Sequence replacements in a minibinder against phosphoglucomutase from Eubacteriales

The target is phosphoglucomutase from Eubacteriales, an enzyme that interconverts glucose 1-phosphate and glucose 6-phosphate; the chain used here may be one domain of it. The binder is a minibinder of 73 residues. Nothing below was measured: the structures come from a model, and each binding effect is a prediction obtained by scoring the modelled interface.

Target sequence: MFVEKLNKKPSGVYIIEEEKDIVNGIWEGFLDHDNVNHQSISIYTEPKFTGEKVDNYFISTPSETPWKTHLKVFSKSEKIYIVYETTGDQVEAEDINSINQRFDDYRENGVIDGGYFIRDGDM
Starting design: SNPLPVEFFETVLDPHGENNLTRREVVHLARVFLRDYIKSKKLARRLLKKVEKSKDPVETLKEIVKEYKKENQ

The two are predicted to dock like this:
């Protein structure tokens, strides 16, 4: 199952909240979306900017994929909620190949598995 | 705002090898611990340098936390 990508916005931002599980005092991984404004990142121990603010984290970006954001977060809490702004996701070759594969499947089977228009209303 | 408890540092530093901490991350954890628990600024600076220069920063910080706990518990 793929995470639905965010179209680039010509102005404004998406505001995203992601729930992550802390294991042995750490969560480490990539955020779900690209082109994150690093200065907008806020982390809390409860959803919707509640609980305690988490200030102990490191941000990094792979040199090969500079649109991706990696975090390493240190918290005593069992869960954290990472909120951030993004202008939308980077289109990658895999995205194009997946579209081509779904189109080929449709031509052979007469069924669109997932289709172009899935839904709106994220956020 | 509230200091991370001493037990947090024990957990994050001794996870049976599951946490891969870089030198930079261990130095940061050291700064946080020393700021909150070591009253002498001179001692805190000395201990921080010890972690920064250590061949094994994780073990160095573990011993610092262990010694603190022994002396204050």

The starting design meets the target with its first two helices and the loops beside them. The target offers a strand surface with three greasy residues, I26, F58 and F74, bordered by polar N24 and N56 and by the lysines K72 and K76. From the binder's helix 1, F8 lies against G25, F74, S75 and K76, V12 covers I26 and F74, and the side chain of N19 hydrogen-bonds to the backbone of N24. From helix 2, E25 forms a salt bridge with K72, H28 hydrogen-bonds to N56 and rests on F58, and L29 covers F74. Each round below alters the parent sequence, meaning the best design so far, and is compared with it.

The first round makes two replacements, P15L in helix 1 and H28G in helix 2. The pair is computed to be strongly unfavorable, and the parent sequence stays as it was. P15 had no steady contact with the target, whereas H28 had both its hydrogen bond to N56 and its contact with F58. Glycine has no side chain to offer either, which may explain part of the loss, but the model does not place the variant reliably and the two changes cannot be separated.

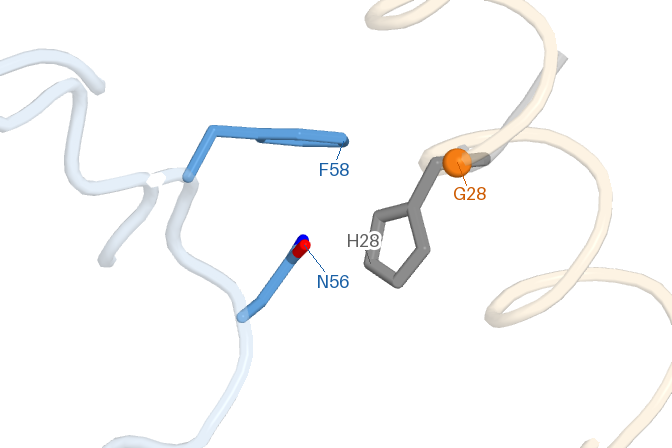
Close-up of H28G, with the old side chain in gray, the new one in orange and the target's N56 and F58 in blue. These views use one predicted model apiece and draw its polar contacts as dashes; some don't hold up in repeat predictions, and the text doesn't count them.

The next round is F8Y, near the start of helix 1. It is predicted to bind much more tightly, and it becomes the parent sequence. The tyrosine ring keeps every contact the phenylalanine had, with G25, F74, S75 and K76, and its side chain adds hydrogen bonds to the backbone of G25 and S75. The likely reason is that the hydroxyl satisfies polar backbone at the edge of a greasy patch without giving up the aromatic ring.

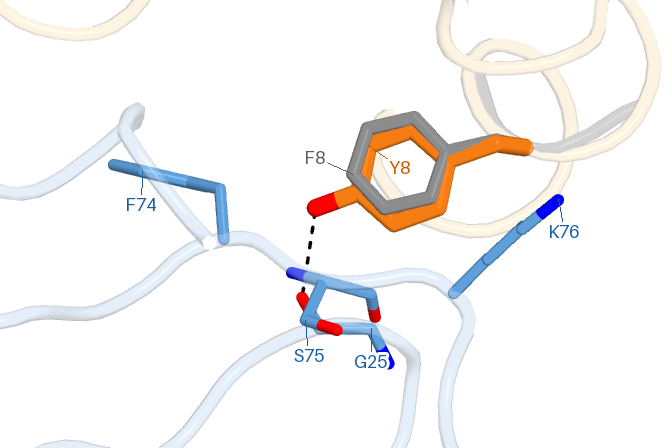
Close-up of F8Y beside the target's G25, F74, S75 and K76.

L4D, in the loop before helix 1, is then combined with N19T, at the end of that helix. By the model, this double variant is far less likely to bind, so it is set aside. L4 had only light contact with N56 and K76, while N19 held the backbone of N24 through its side chain and sat against I26. Threonine is shorter than asparagine and may not reach as well. No dependable pose shows what either new residue does, and the blame cannot be divided.

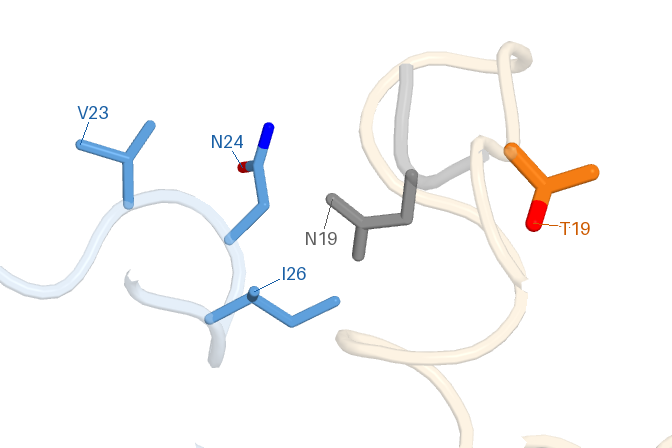
Close-up of N19T, laid onto the parent's pose, with the target's V23, N24 and I26.

Helix 2 is changed twice in the following round, by E25Q and L29F. The result is inferior by the score, by a wide margin, and the parent sequence is kept. E25 had paired its negative charge with K72 while lying along F58, K72 and F74; L29 had covered F74. Glutamine is close to glutamate in size but has no charge, so losing the salt bridge is a plausible cause. The larger ring at position 29 may contribute too, and the uncertain pose does not settle it.

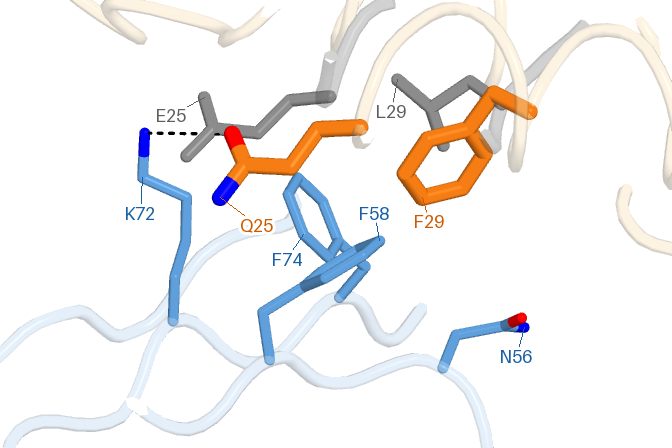
Close-up of E25Q and L29F with the target's N56, F58, K72 and F74.

Two replacements at the end of helix 1 come next, E18S and N19I. With them the modelled interaction gets much weaker, and neither is carried forward. In this parent, E18 makes only slight contact with N24, but N19 hydrogen-bonds to that residue's backbone and touches I26. Isoleucine could suit I26, yet its side chain cannot form hydrogen bonds, which may be the greater loss. The placement is unreliable, and the part played by E18S remains unknown.

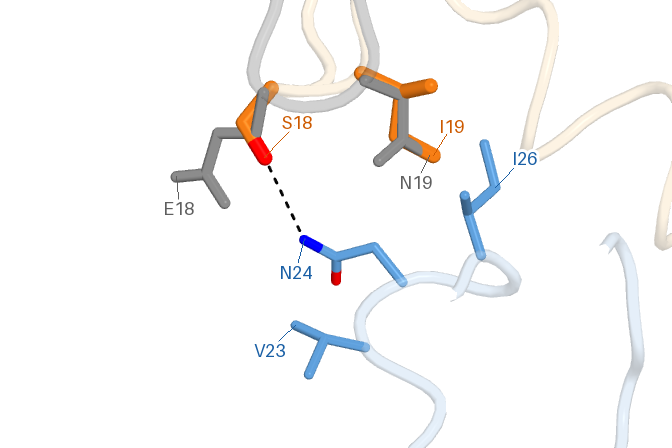
Close-up of N19I and E18S near the target's V23, N24 and I26.

Positions 25 and 29 are altered together again, this time as E25D and L29E. The pair is predicted to bind far more weakly, and the parent sequence is unchanged. Aspartate keeps the negative charge that E25 directs at K72 but is shorter, and glutamate puts a charge where L29 had covered the greasy ring of F74. Either could do harm; the second looks the plainer mismatch. As the model finds no trustworthy arrangement, this remains an inference.

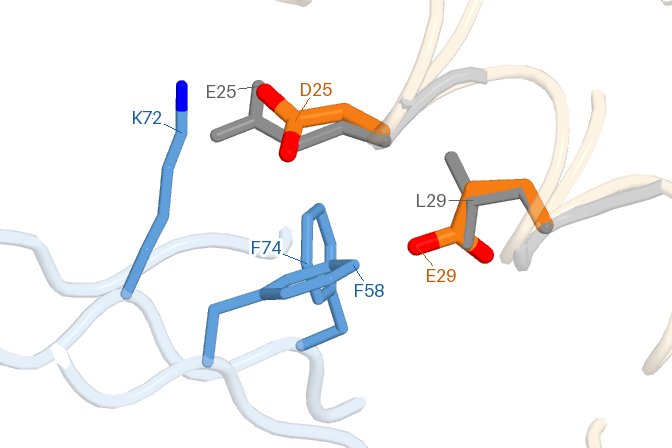
Close-up of E25D and L29E, laid onto the parent's pose, with the target's F58, K72 and F74.

Y8R returns to the start of helix 1 as a single change. It is computed to be highly unfavorable and is not kept. Y8 had combined ring contacts to G25, F74, S75 and K76 with side-chain hydrogen bonds to the backbone of G25 and S75. Arginine can hydrogen-bond, but it is not aromatic, and its positive charge would lie near that of K76, a likely source of repulsion. Its actual position is not predicted with confidence.

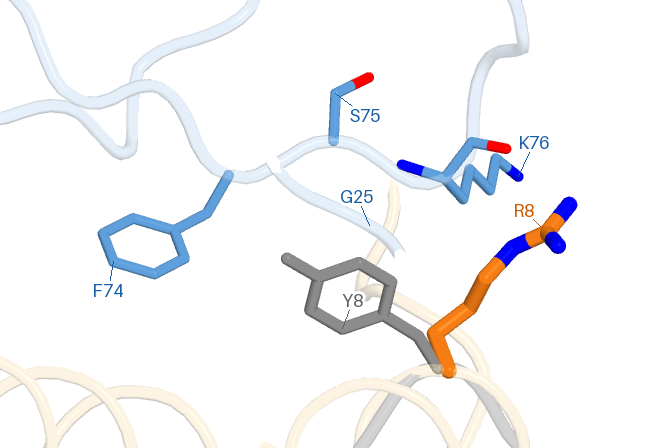
Close-up of Y8R, laid onto the parent's pose, with the target's G25, F74, S75 and K76.

The next variant carries Y8F and N20G, the latter in the loop after helix 1. It is much inferior by the score, leaving the parent sequence in place. Phenylalanine lacks the hydroxyl that served G25 and S75. N20 had met K72 through its own backbone, a bond glycine could in principle still make, though its greater flexibility may make the loop harder to hold. The model gives no firm pose, so the two effects stay entangled.

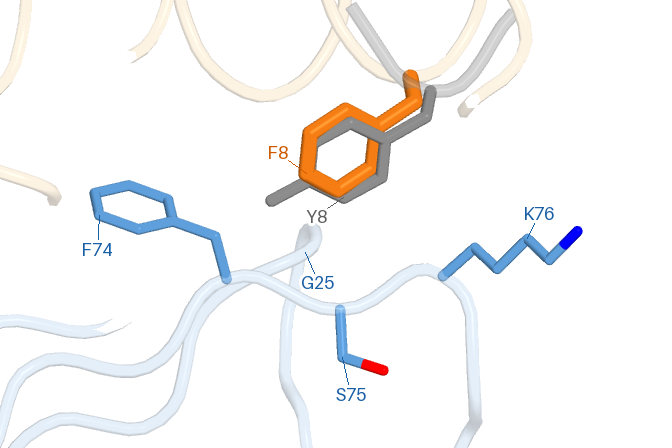
Close-up of Y8F with the target's G25, F74, S75 and K76.

L4F is tried alone in the loop before helix 1. The modelled interaction gets stronger, a plain gain, and F4 enters the parent sequence. Where leucine had only brushed N56 and K76, phenylalanine settles against N56, F74 and S75. Its larger aromatic surface probably suits F74. Elsewhere, the backbone of N19 gains a hydrogen bond to K72.

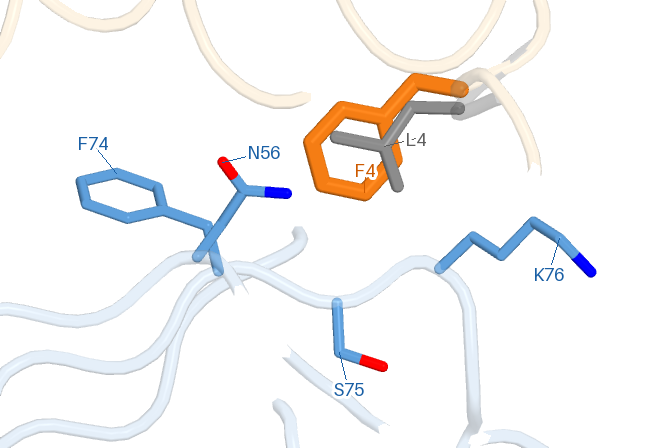
Close-up of L4F with the target's N56, F74, S75 and K76.

N19F follows, again a single replacement. By the model it is far less likely to bind, and asparagine stays. N19 now had three roles: a side-chain hydrogen bond to the backbone of N24, contact with I26, and a backbone hydrogen bond to K72. Phenylalanine is greasy enough for I26 but cannot replace the side-chain hydrogen bond, and its bulk may disturb the turn. The new ring has no reliably predicted place.

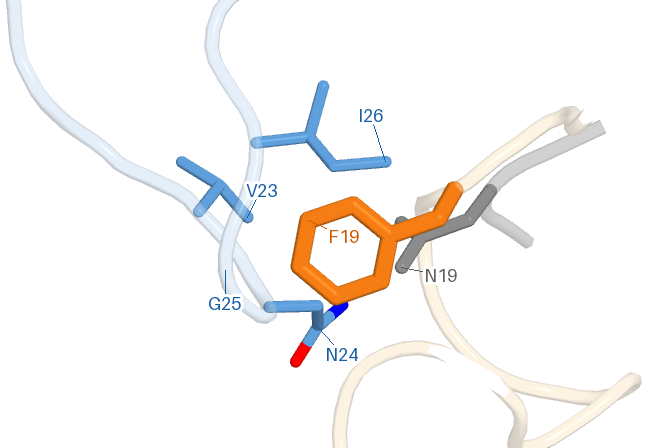
Close-up of N19F, laid onto the parent's pose, with the target's V23, N24, G25 and I26.

Y8F is now tested without any other change. It is predicted to bind more weakly, a plain loss, and tyrosine is retained. Here the pose can be read: the phenylalanine still touches G25, F74, S75 and K76, but the hydrogen bonds to the backbone of G25 and S75 are gone. V12 picks up a contact with G25, which does not make up the difference. The hydroxyl therefore appears to matter in its own right.

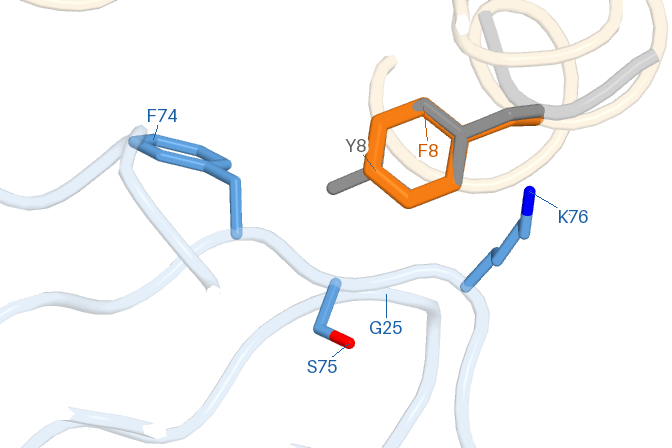
Close-up of Y8F, as a single replacement, with the target's G25, F74, S75 and K76.

E25F replaces the acid in helix 2 with an aromatic ring. The change is computed to be severely unfavorable, and E25 remains. With F58 and F74 close by, a ring might seem welcome, but phenylalanine cannot form the salt bridge that glutamate makes with K72. Leaving that lysine without its partner is the likely cost, though no confident placement confirms it.

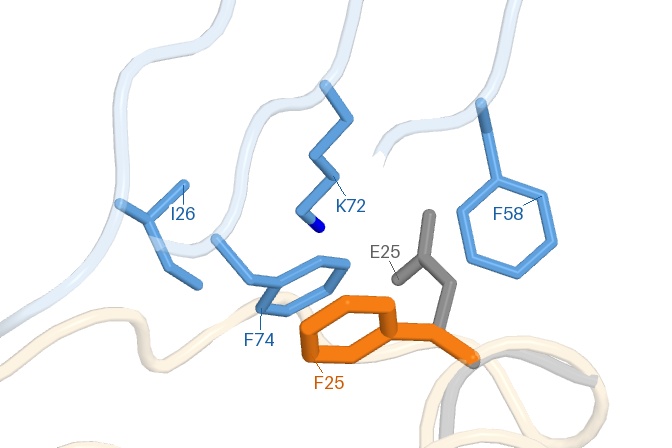
Close-up of E25F, laid onto the parent's pose, with the target's I26, F58, K72 and F74.

L29A trims the neighbouring greasy contact. The variant is predicted to bind much more weakly, so the parent sequence does not change. L29 had lain against F74; alanine is also nonpolar but much smaller, and probably leaves part of that ring uncovered. The model no longer gives a dependable pose.

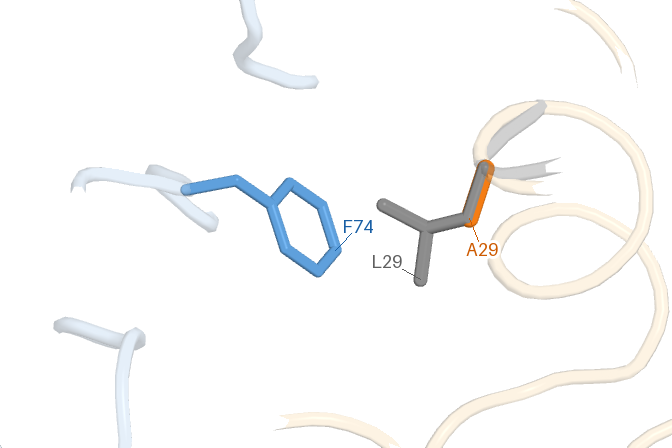
Close-up of L29A, laid onto the parent's pose, with the target's F74.

In Y8H, a smaller, more polar ring takes the place of tyrosine. It is inferior by the score, and heavily so; Y8 is kept. Histidine is aromatic and can hydrogen-bond, but apparently does not stand in for a larger, greasier ring that reaches G25 and S75 while covering F74. With the pose uncertain, the contacts themselves cannot show why.

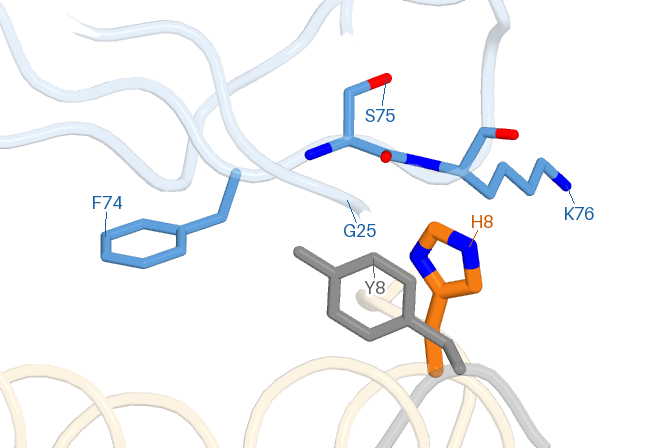
Close-up of Y8H with the target's G25, F74, S75 and K76.

P5H changes the loop just before helix 1. The modelled interaction gets far weaker, and proline stays. P5 had rested against K76, and the histidine makes no lasting contact with the target. A side chain that can itself carry positive charge is a doubtful neighbour for a lysine, and the loop also loses proline's rigidity.

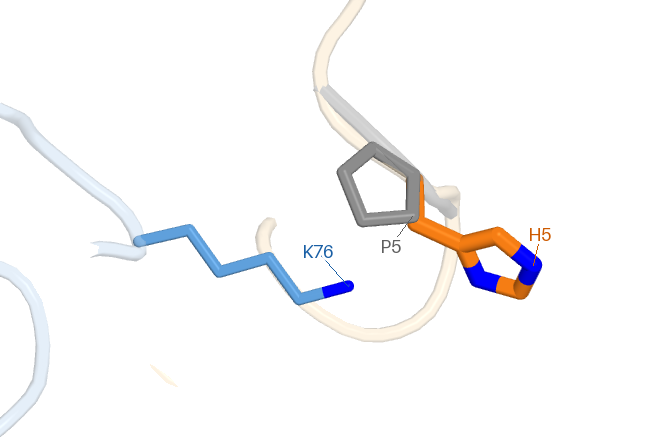
Close-up of P5H with the target's K76.

Two larger residues then enter helix 1 together, T11F and G17Y. By the model this variant is much less likely to bind, and it is dropped. Both new rings do touch N24, which T11 already contacted and G17 scarcely met. Meanwhile P5 loses K76, Y8 loses F74, and the N19 side chain loses its hydrogen bond to the backbone of N24. The added bulk may push the helix out of its earlier seat, though which ring is responsible is unknown.

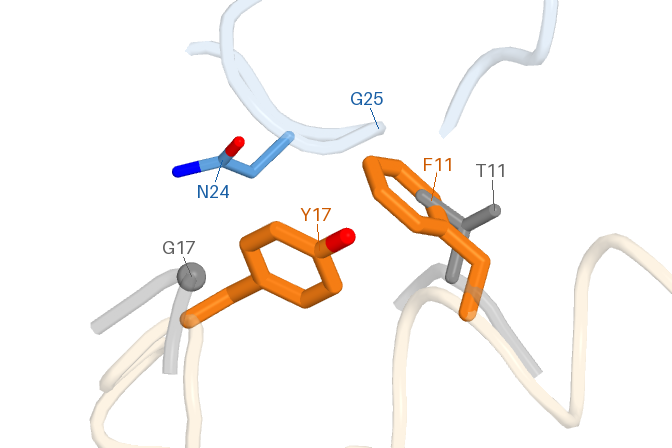
Close-up of T11F and G17Y with the target's N24 and G25.

F4H tests the loop position once more. It is computed to be strongly unfavorable, and F4 remains. The phenylalanine had lain against N56, F74 and S75; histidine keeps an aromatic ring but is smaller and more polar, and so probably a poorer match for F74. Its placement is not predicted reliably.

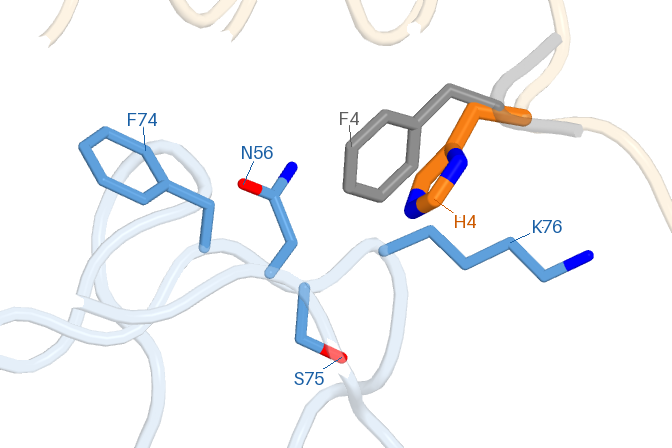
Close-up of F4H with the target's N56, F74, S75 and K76.

Y8S is paired with L21W, in the loop between the two helices. The pair is predicted to bind far more weakly, leaving the parent sequence as it stands. Serine keeps a hydroxyl but has no ring to cover F74, and it is much shorter than tyrosine. L21 had also touched F74, and tryptophan is considerably bulkier. Without a settled pose, neither change can be singled out.

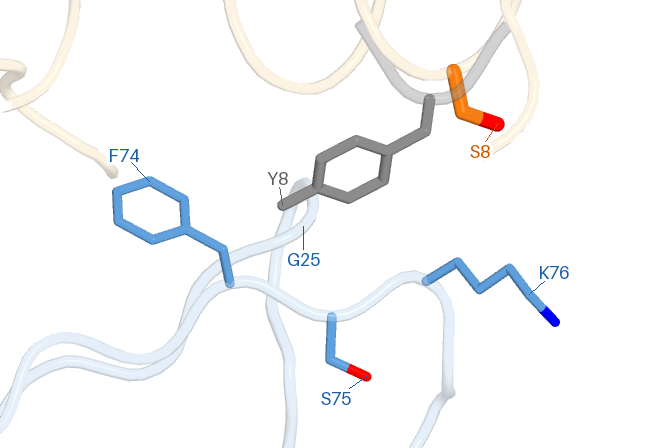
Close-up of Y8S, laid onto the parent's pose, with the target's G25, F74, S75 and K76.

P15A and H28Y revisit the two positions of the first round. Together they are superior by the score, a plain improvement, and both join the parent sequence. A15 touches N24, which P15 did not. Y28 keeps the hydrogen bond to N56 and the contact with F58, and extends to F74. V12 exchanges its contact with I26 for one with G25. Tyrosine's larger ring, with its polar hydroxyl, plausibly suits this mixed surface, but the gain belongs to the pair.

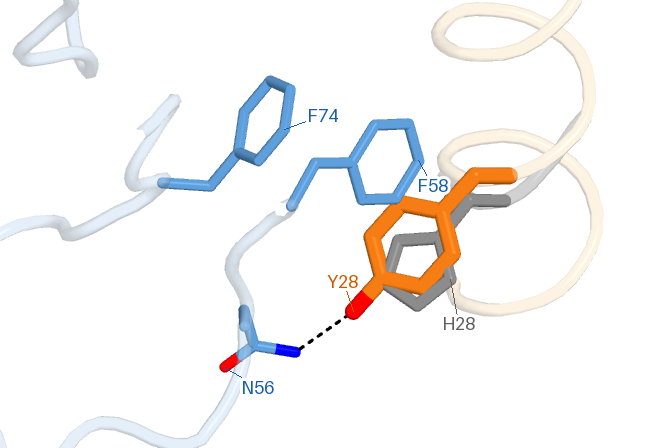
Close-up of H28Y with the target's N56, F58 and F74.

This last parent sequence is the best design overall, computed to be far more favorable than the start. It carries L4F, F8Y, P15A and H28Y, and its predicted interface is confident. It also shows a hydrogen bond from N2 to the target's E52, whose origin the replacements do not explain.

Final design: SNPFPVEYFETVLDAHGENNLTRREVVYLARVFLRDYIKSKKLARRLLKKVEKSKDPVETLKEIVKEYKKENQ

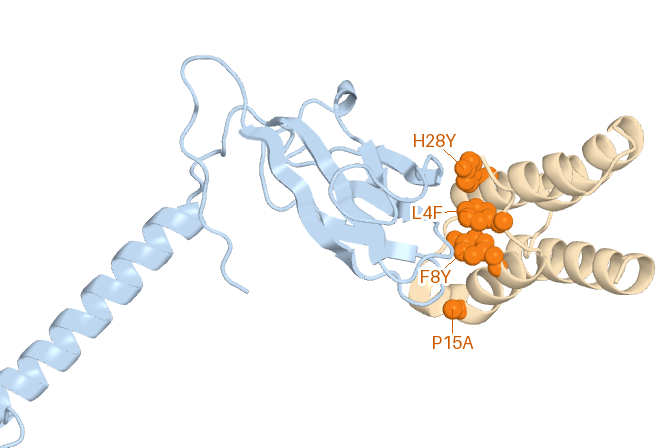
The whole final complex, with the target in pale blue, the binder in pale orange and the side chains that differ from the start as orange spheres.

Taken together, the predictions favor a binder that covers the target's F58 and F74 with greasy and aromatic side chains while answering the polar groups around them. Position 8 wants both at once. Tyrosine supplies a ring and a hydroxyl; phenylalanine alone gives up the hydrogen bonds and scores worse, while arginine and histidine fare much worse. Serine also fails, though alongside L21W. At position 4, a large greasy ring is preferred: phenylalanine improves on leucine, and histidine is a poor substitute.

Position 25 needs a negative charge with glutamate's reach, to pair with K72. Phenylalanine fails there by itself; glutamine and aspartate fail only in company with changes at position 29, so their own costs are less certain. Position 29 favors leucine against F74. Alanine alone is too little, while phenylalanine and glutamate were tried only beside changes at 25. Position 19 favors asparagine, whose side chain holds the backbone of N24. Phenylalanine fails there alone, and threonine and isoleucine fail in pairs.

Proline is the better choice at position 5, beside K76. At position 28, tyrosine looks well suited to N56, F58 and F74, and a small alanine at 15 is compatible with it, but their shares of the gain are unresolved. The things to avoid are positive charge near K76, greasy replacements that sacrifice the bond to K72 or N24, and, more tentatively, large rings at positions 11 and 17, which were tested only together. V12 and R24 also touch the target in the final model, but neither was varied, so their preferences remain open.